# Mutating an antibody Fv against a PemK/MazF family toxin

The surface covered by this antibody Fv was made of a helix near the end of the target sequence, the short tail beyond it, and a neighbouring stretch of loop and strand. Much of it was nonpolar or aromatic, with a glutamate toward each end. The target was a type II toxin-antitoxin system PemK/MazF family toxin from Luteibacter, and the sequence may represent one domain of it.

Target sequence: MGLRSRIRPGMVLVCEFPPQDQIRTGEMTKVRPVVVVNRRMSSRPGLVNVIPISMTPPRVLAPWHVAVPATAMPAGWREKPGTRWAKCDMVATVSIERLRASTRHSRVPVSFVTPETLCAIRTALGYLFEIV

Starting Fv: VH: QVQLTESGPGLVAPSQSLSITCTVSGFSSFVFWLHWVRQPPGKGLEWLVVIDYNGYAFYNSALKSRLSISKDNSKSQVFLKMNSLQTDDTAMYYCARWFPMSYWGQGTTLTVSS VL: DIELTQSPATLSVTPGDSVSLSCRASQSVGKHRHWYQQKSHESPRLLIKYISKLESGIPSRFSGSGSGTDFTLSINSVETEDFGMYFCQQNYLFPFTFGGGTKLEIK

Modelled complex:
Amino acid sequence: MGLRSRIRPGMVLVCEFPPQDQIRTGEMTKVRPVVVVNRRMSSRPGLVNVIPISMTPPRVLAPWHVAVPATAMPAGWREKPGTRWAKCDMVATVSIERLRASTRHSRVPVSFVTPETLCAIRTALGYLFEIV
Amino acid sequence: QVQLTESGPGLVAPSQSLSITCTVSGFSSFVFWLHWVRQPPGKGLEWLVVIDYNGYAFYNSALKSRLSISKDNSKSQVFLKMNSLQTDDTAMYYCARWFPMSYWGQGTTLTVSS
Amino acid sequence: DIELTQSPATLSVTPGDSVSLSCRASQSVGKHRHWYQQKSHESPRLLIKYISKLESGIPSRFSGSGSGTDFTLSINSVETEDFGMYFCQQNYLFPFTFGGGTKLEIK
Repeated sequence: MGLRSRIRPGMVLVCEFPPQDQIRTGEMTKVRPVVVVNRRMSSRPGLVNVIPISMTPPRVLAPWHVAVPATAMPAGWREKPGTRWAKCDMVATVSIERLRASTRHSRVPVSFVTPETLCAIRTALGYLFEIV
Repeated sequence: QVQLTESGPGLVAPSQSLSITCTVSGFSSFVFWLHWVRQPPGKGLEWLVVIDYNGYAFYNSALKSRLSISKDNSKSQVFLKMNSLQTDDTAMYYCARWFPMSYWGQGTTLTVSS
Repeated sequence: DIELTQSPATLSVTPGDSVSLSCRASQSVGKHRHWYQQKSHESPRLLIKYISKLESGIPSRFSGSGSGTDFTLSINSVETEDFGMYFCQQNYLFPFTFGGGTKLEIK
């Protein structure tokens, strides 16, 4: 009954990306919130596609940088002022074993973006991939 | 079928403010990625602003201090305000939707004149 | 801001001629460059997206190409309905920008 068996599109989870010494230039590192963007894949049930969320503004804004409300962040990730950016150009396939709800201190409800925000993120991915 | 309709005041005096509305009708359930574009008489197109679903907006750099955009999703309406109007703000104002702008309204004319 | 420079400003042709309209970006904008047509007294209309992808309902005599910072709209055998203004656009980086336009007119 754990989180990993219930991962769904629109969930905002904490992702443990690889340590800095195991990545290549430009790859995501460290622990960051992510938005899950796809349903469970029957062909690869242990994997999911996610969009990292960062408060670091993109150096140059593009249409695939989608603002996400701070209220959609996991507990403990909402407090700093500033815009949260779903960086759709950094979409990644990760093992569900890298994903956690939020904190380990409580049974915090899993955070979700709204259906409208998820639609905006998926549409921005479509623009990035030149299909919209 | 999705349709975009602009409405505005037509004639405004210099130094006043513009307020125009884009109404989205048809089957679309989301009003997001909606642009305002203007065209002075006999001239080209100038992109002004785009608004996403969450109300976050991206503005033309030269006009940012005079522009604001907002929306009412329940009415499928997007509102553009522009302050401190001058005669060179006279133009046709269009709303347009999507990433490449595949949907365009018919436009509304603004004349800024004494 | 990314400037788009269109050339020529005006292109006078006879129906049946084949023509090319040019647009140059001041920096790389990837493939997120588009073409719009505007006939007299009408709203703009999307013709081509992503340099070369024809929008649904646009006649096949229209085509697009480009590399680097340059991209081109071509019309094979211009028809009388094609006369009007043509604008290129980049939607790659904010702020979005249009070119100054090319007027296609009857000779």

All structures and binding changes described here were predicted by a computational model, and none was observed experimentally. Residues are numbered sequentially along each chain, without a standard antibody scheme. Each design was made from the best one so far, called the reference, and compared with it.

## Light-chain F96→L

In the starting Fv, light-chain F96 in CDR-L3 rested against target P63. Under F96→L, predicted affinity for the target fell steeply.

The model could no longer place the Fv with confidence, so no new contacts could be read. Aromatic rings stack well against proline, and the smaller leucine may have supported this interface too poorly. The starting Fv remained the reference.

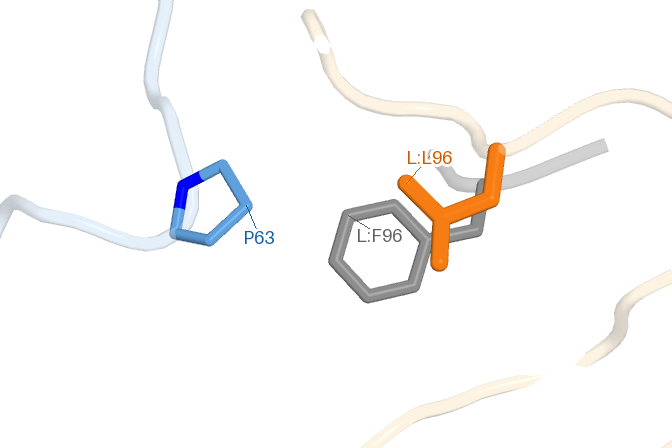
Light-chain F96→L beside target P63, with the old side chain gray, the new one orange and target residues blue. These views use one predicted model apiece and draw its polar contacts as dashes; some don't hold up in repeat predictions, and the text doesn't count them.

## Heavy-chain Y56→P

Heavy-chain Y56 in CDR-H2 lay against target A67 and W85. After Y56→P, the computed affinity was much lower, and the mutation was dropped.

No reliable binding geometry emerged. Proline lacks the reach of tyrosine and restricts the backbone, so it could have both uncovered this nonpolar patch and distorted the loop.

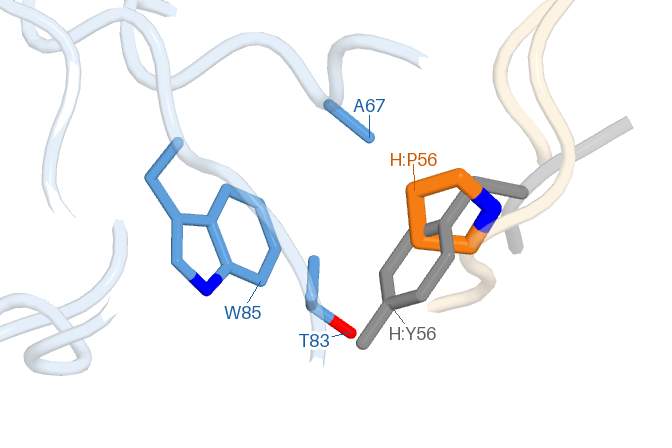
Heavy-chain Y56→P with target A67, T83 and W85.

## Heavy-chain Y56→D + light-chain K53→Q

This design paired another replacement of heavy-chain Y56, the partner of target A67 and W85, with a mutation of light-chain K53 in CDR-L2, which only grazed target E130. The model's verdict was a large loss, and neither mutation was kept.

The placement of the Fv was again uncertain. A short, charged aspartate is a poor match for alanine and tryptophan, while glutamine removes a positive charge near a glutamate. Either could have contributed, since neither was tried alone.

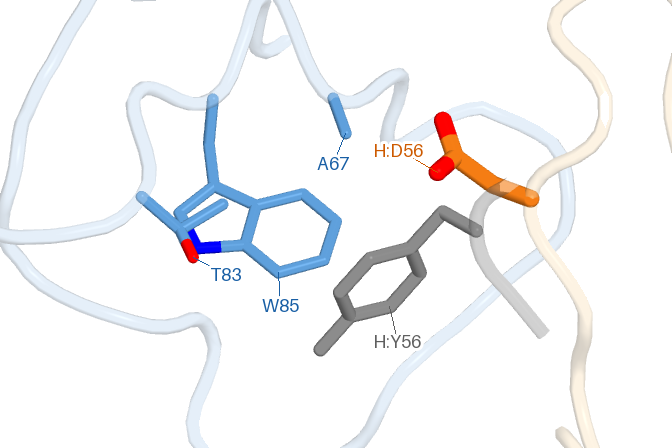
Heavy-chain Y56→D with target A67, T83 and W85.

## Heavy-chain F99→V

Heavy-chain F99 in CDR-H3 touched target P63, T123 and Y127, bridging the loop and the helix. The predicted effect of F99→V was unfavorable for binding, and the reference stood.

This design also lacked a dependable model of the complex. Valine is nonpolar but short, and probably could not span the space that the ring had filled.

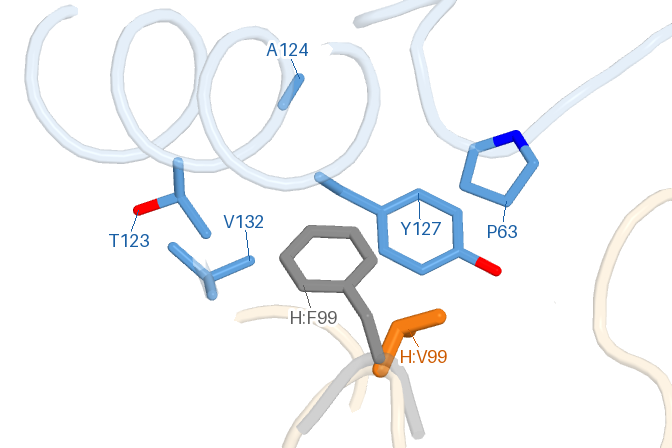
Heavy-chain F99→V among target P63, T123, A124, Y127 and V132.

## Light-chain N91→G

Light-chain N91 in CDR-L3 used its backbone to make a hydrogen bond with target Y127. Under N91→G, modelled affinity went up, and this design became the reference.

Glycine kept the hydrogen bond, which required no side chain. Elsewhere, heavy-chain W33 gained packing against target T123 and A124. Removing the asparagine may have given the surrounding residues room to settle against the helix.

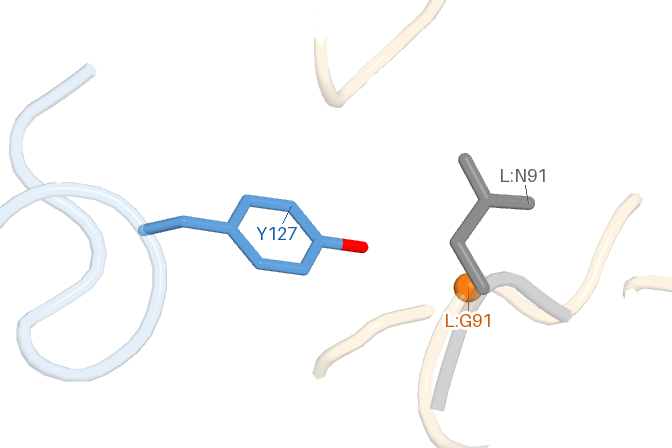
Light-chain N91→G beside target Y127.

## Light-chain Y50→I

Light-chain Y50 in CDR-L2 covered target Y127, E130 and V132 and formed a hydrogen bond with the V132 backbone. After Y50→I, the expected affinity was about the same, so tyrosine stayed.

Isoleucine still touched target E130 and V132 but lost both the Y127 contact and the hydrogen bond. Meanwhile, heavy-chain P100 met target V132, and light-chain K53 bonded to the backbone of target E130. Those additions and the remaining nonpolar packing may have offset the losses.

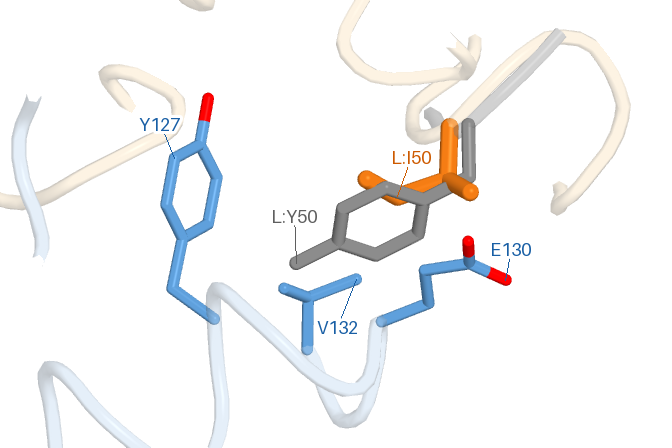
Light-chain Y50→I with target Y127, E130 and V132.

## Light-chain L93→Y

Light-chain L93 in CDR-L3 leaned on target V60. The model judged L93→Y essentially neutral, and it was not carried forward.

Tyrosine made the same contact and found no further partner. Either side chain apparently offered enough nonpolar surface for the valine.

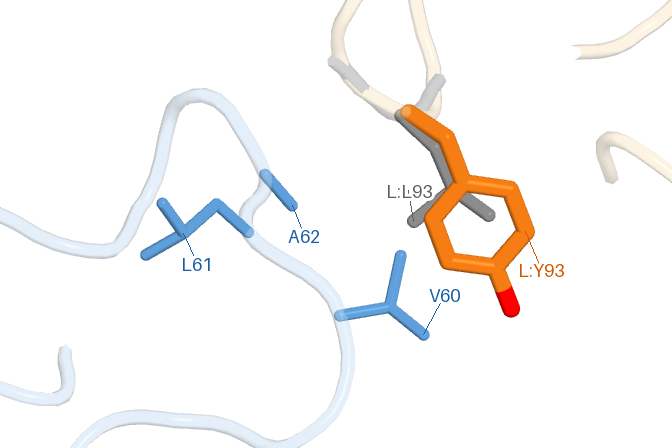
Light-chain L93→Y near target V60, L61 and A62.

## Light-chain F96→L with light-chain G91

Light-chain F96, still against target P63, was again replaced by leucine, now in a reference containing light-chain G91. The computed effect on binding was roughly neutral, and phenylalanine was retained.

Leucine made no consistent contact with the target. The same mutation had been very costly in the starting Fv, so the glycine may have made the interface less dependent on this ring. The effect of a mutation can depend on the sequence that receives it.

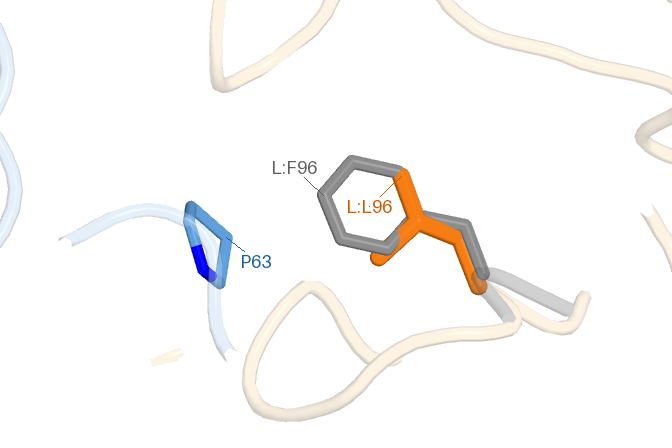
Light-chain F96→L beside target P63.

## Heavy-chain Y53→H + heavy-chain F58→Y

Both positions lay in CDR-H2, where heavy-chain Y53 touched target E116 and heavy-chain F58 touched target L61 and W85. Under the two mutations, predicted affinity rose, and the pair entered the reference.

Heavy-chain H53 formed a hydrogen bond with the backbone of target A67 and packed against target E116, T117 and A120. Heavy-chain Y58 kept only the L61 contact. Heavy-chain F32 gained packing on target A120, and two heavy-chain framework residues engaged target E116, K71 through a salt bridge and N73 through a hydrogen bond. The compact, polar histidine may have allowed a closer approach to the helix, although the gain could not be assigned to either mutation alone.

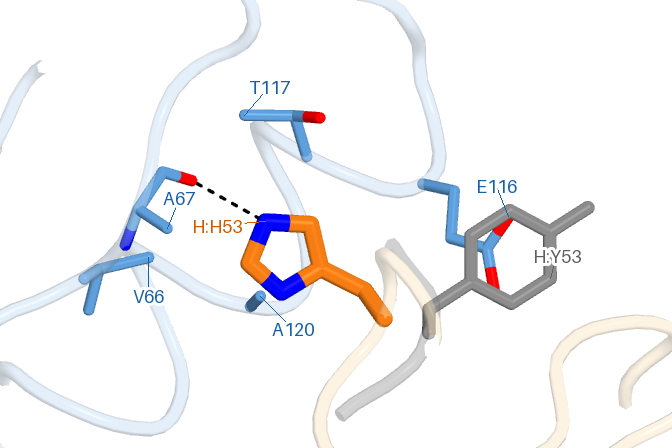
Heavy-chain Y53→H with target V66, A67, E116, T117 and A120.

## Light-chain F94→Y

Light-chain F94 in CDR-L3 lay along target L61, A62 and P63, with a backbone-to-backbone hydrogen bond to L61. After F94→Y, the modelled affinity was lower, and the mutation was set aside.

Tyrosine preserved all of these contacts. Heavy-chain Y58 gained a hydrogen bond to the backbone of target H65 and packing on target W85, while light-chain K49 lost touch with target V132. These shifts did not clearly explain the decline.

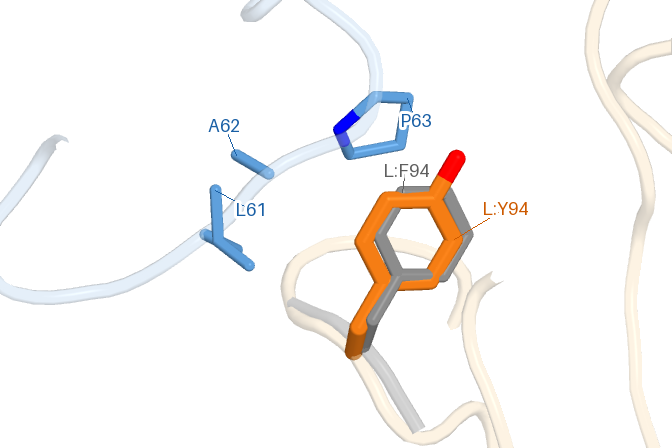
Light-chain F94→Y along target L61, A62 and P63.

## Light-chain F96→Y

This mutation added a hydroxyl to the light-chain ring that met target P63. The predicted result was a large loss, leaving the reference unchanged.

Tyrosine still touched target P63, but the heavy-chain contacts shifted. Heavy-chain H53 bonded to target T117, and heavy-chain Y58 engaged target H65 and W85. However, heavy-chain F30 left target P115, and heavy-chain K71 and N73 both released target E116. Leucine had been tolerated here once light-chain G91 was present, so the difficulty may have been accommodating a larger, more polar group.

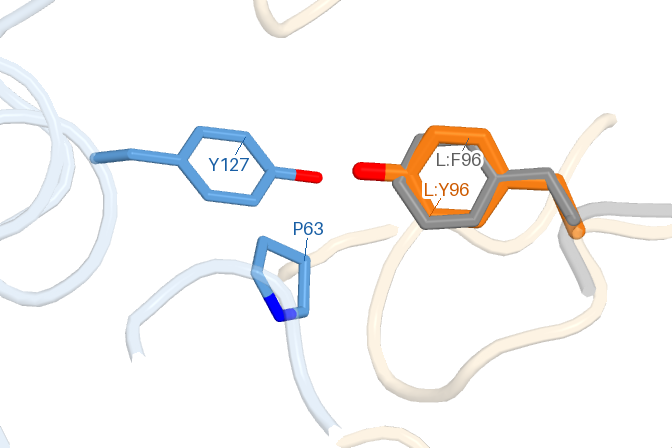
Light-chain F96→Y with target P63 and Y127.

## Heavy-chain Y56→M

By this stage, heavy-chain Y56 no longer held any consistent contact with the target. The computed effect of Y56→M was favorable for binding, and the design became the reference.

Methionine restored packing against target A67 and W85. Its flexible, nonpolar side chain could probably adapt to a patch that the rigid ring now missed. Proline and aspartate, tried in the starting Fv, offered no comparable nonpolar reach.

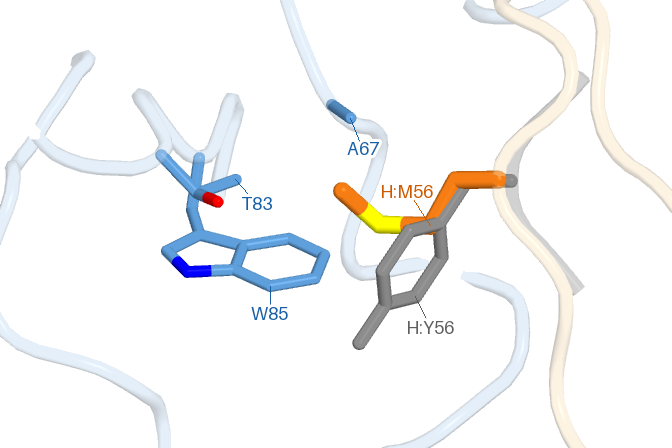
Heavy-chain Y56→M with target A67, T83 and W85.

## Light-chain F94→Y with heavy-chain M56

Light-chain F94 still lay along target L61, A62 and P63 when tyrosine was tried in the methionine-containing reference. Under this mutation, expected affinity held about steady, and phenylalanine remained.

The packing and the backbone hydrogen bond were unchanged. The hydroxyl found no target partner in either background, and the contacts left it unclear why the earlier penalty had disappeared.

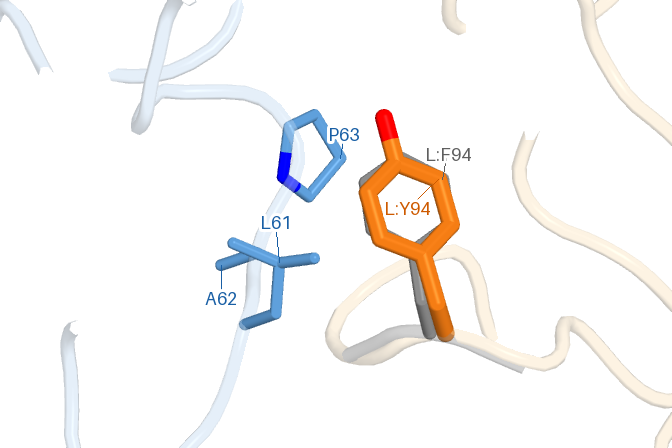
Light-chain F94→Y along target L61, A62 and P63.

## Light-chain Y50→N

Light-chain Y50 continued to cover target Y127, E130 and V132 and to bond with the V132 backbone. After Y50→N, the predicted affinity was far lower, and the mutation was discarded.

Asparagine kept the hydrogen bond but none of the packing. Heavy-chain H53 gained a bond to target T117, while heavy-chain F30, F32 and K71 lost their respective contacts with target P115, A120 and E116. Isoleucine had done nearly the reverse, keeping most of the packing without the bond, and had been tolerated. Nonpolar bulk therefore seemed the more important contribution.

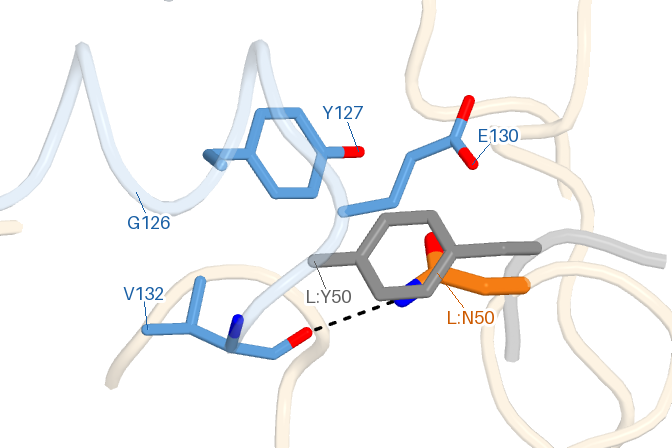
Light-chain Y50→N with target G126, Y127, E130 and V132.

## What the target wants from a binder

The best design combined light-chain N91→G with heavy-chain Y53→H + F58→Y + Y56→M. It was predicted to bind far better than the starting Fv, and its interface was modelled with confidence.

Final Fv: VH: QVQLTESGPGLVAPSQSLSITCTVSGFSSFVFWLHWVRQPPGKGLEWLVVIDHNGMAYYNSALKSRLSISKDNSKSQVFLKMNSLQTDDTAMYYCARWFPMSYWGQGTTLTVSS VL: DIELTQSPATLSVTPGDSVSLSCRASQSVGKHRHWYQQKSHESPRLLIKYISKLESGIPSRFSGSGSGTDFTLSINSVETEDFGMYFCQQGYLFPFTFGGGTKLEIK

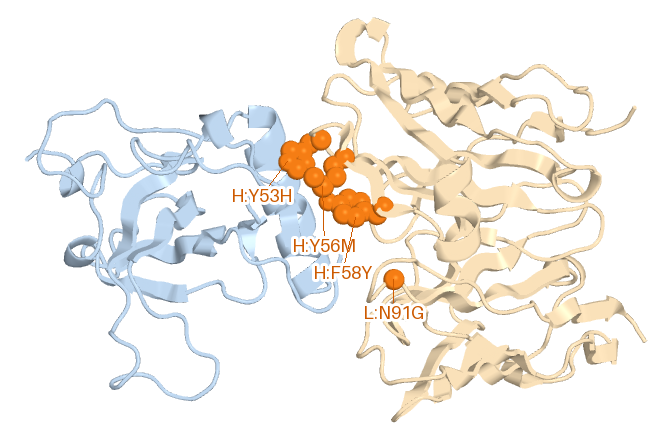
The final complex, with the target pale blue, the Fv pale orange and side chains that differ from the start as orange spheres.

Target P63 and Y127 formed the core of the modelled interface. The predictions favored a large aromatic residue between them at heavy-chain 99, and phenylalanine at light-chain 94 and 96 against the target loop. Light-chain H32 and H34 supplied hydrogen bonds to target Y127, as did the backbone at light-chain 91, where glycine was preferred to asparagine.

Around this core, the predictions favored nonpolar bulk at light-chain 50 for the target's tail and flexible methionine at heavy-chain 56 for target A67 and W85. Heavy-chain H53 and Y58 were favored as a pair, accompanied by polar contacts from heavy-chain K71 and N73 to target E116. Light-chain 93 accepted leucine or tyrosine.

The predictions argued against valine at heavy-chain 99, asparagine at light-chain 50, tyrosine at light-chain 96 and proline at heavy-chain 56. Aspartate at heavy-chain 56 was also suspect, though tested only with a second mutation. Leucine at light-chain 96 and tyrosine at light-chain 94 were neutral at best, and each carried a predicted cost in one background.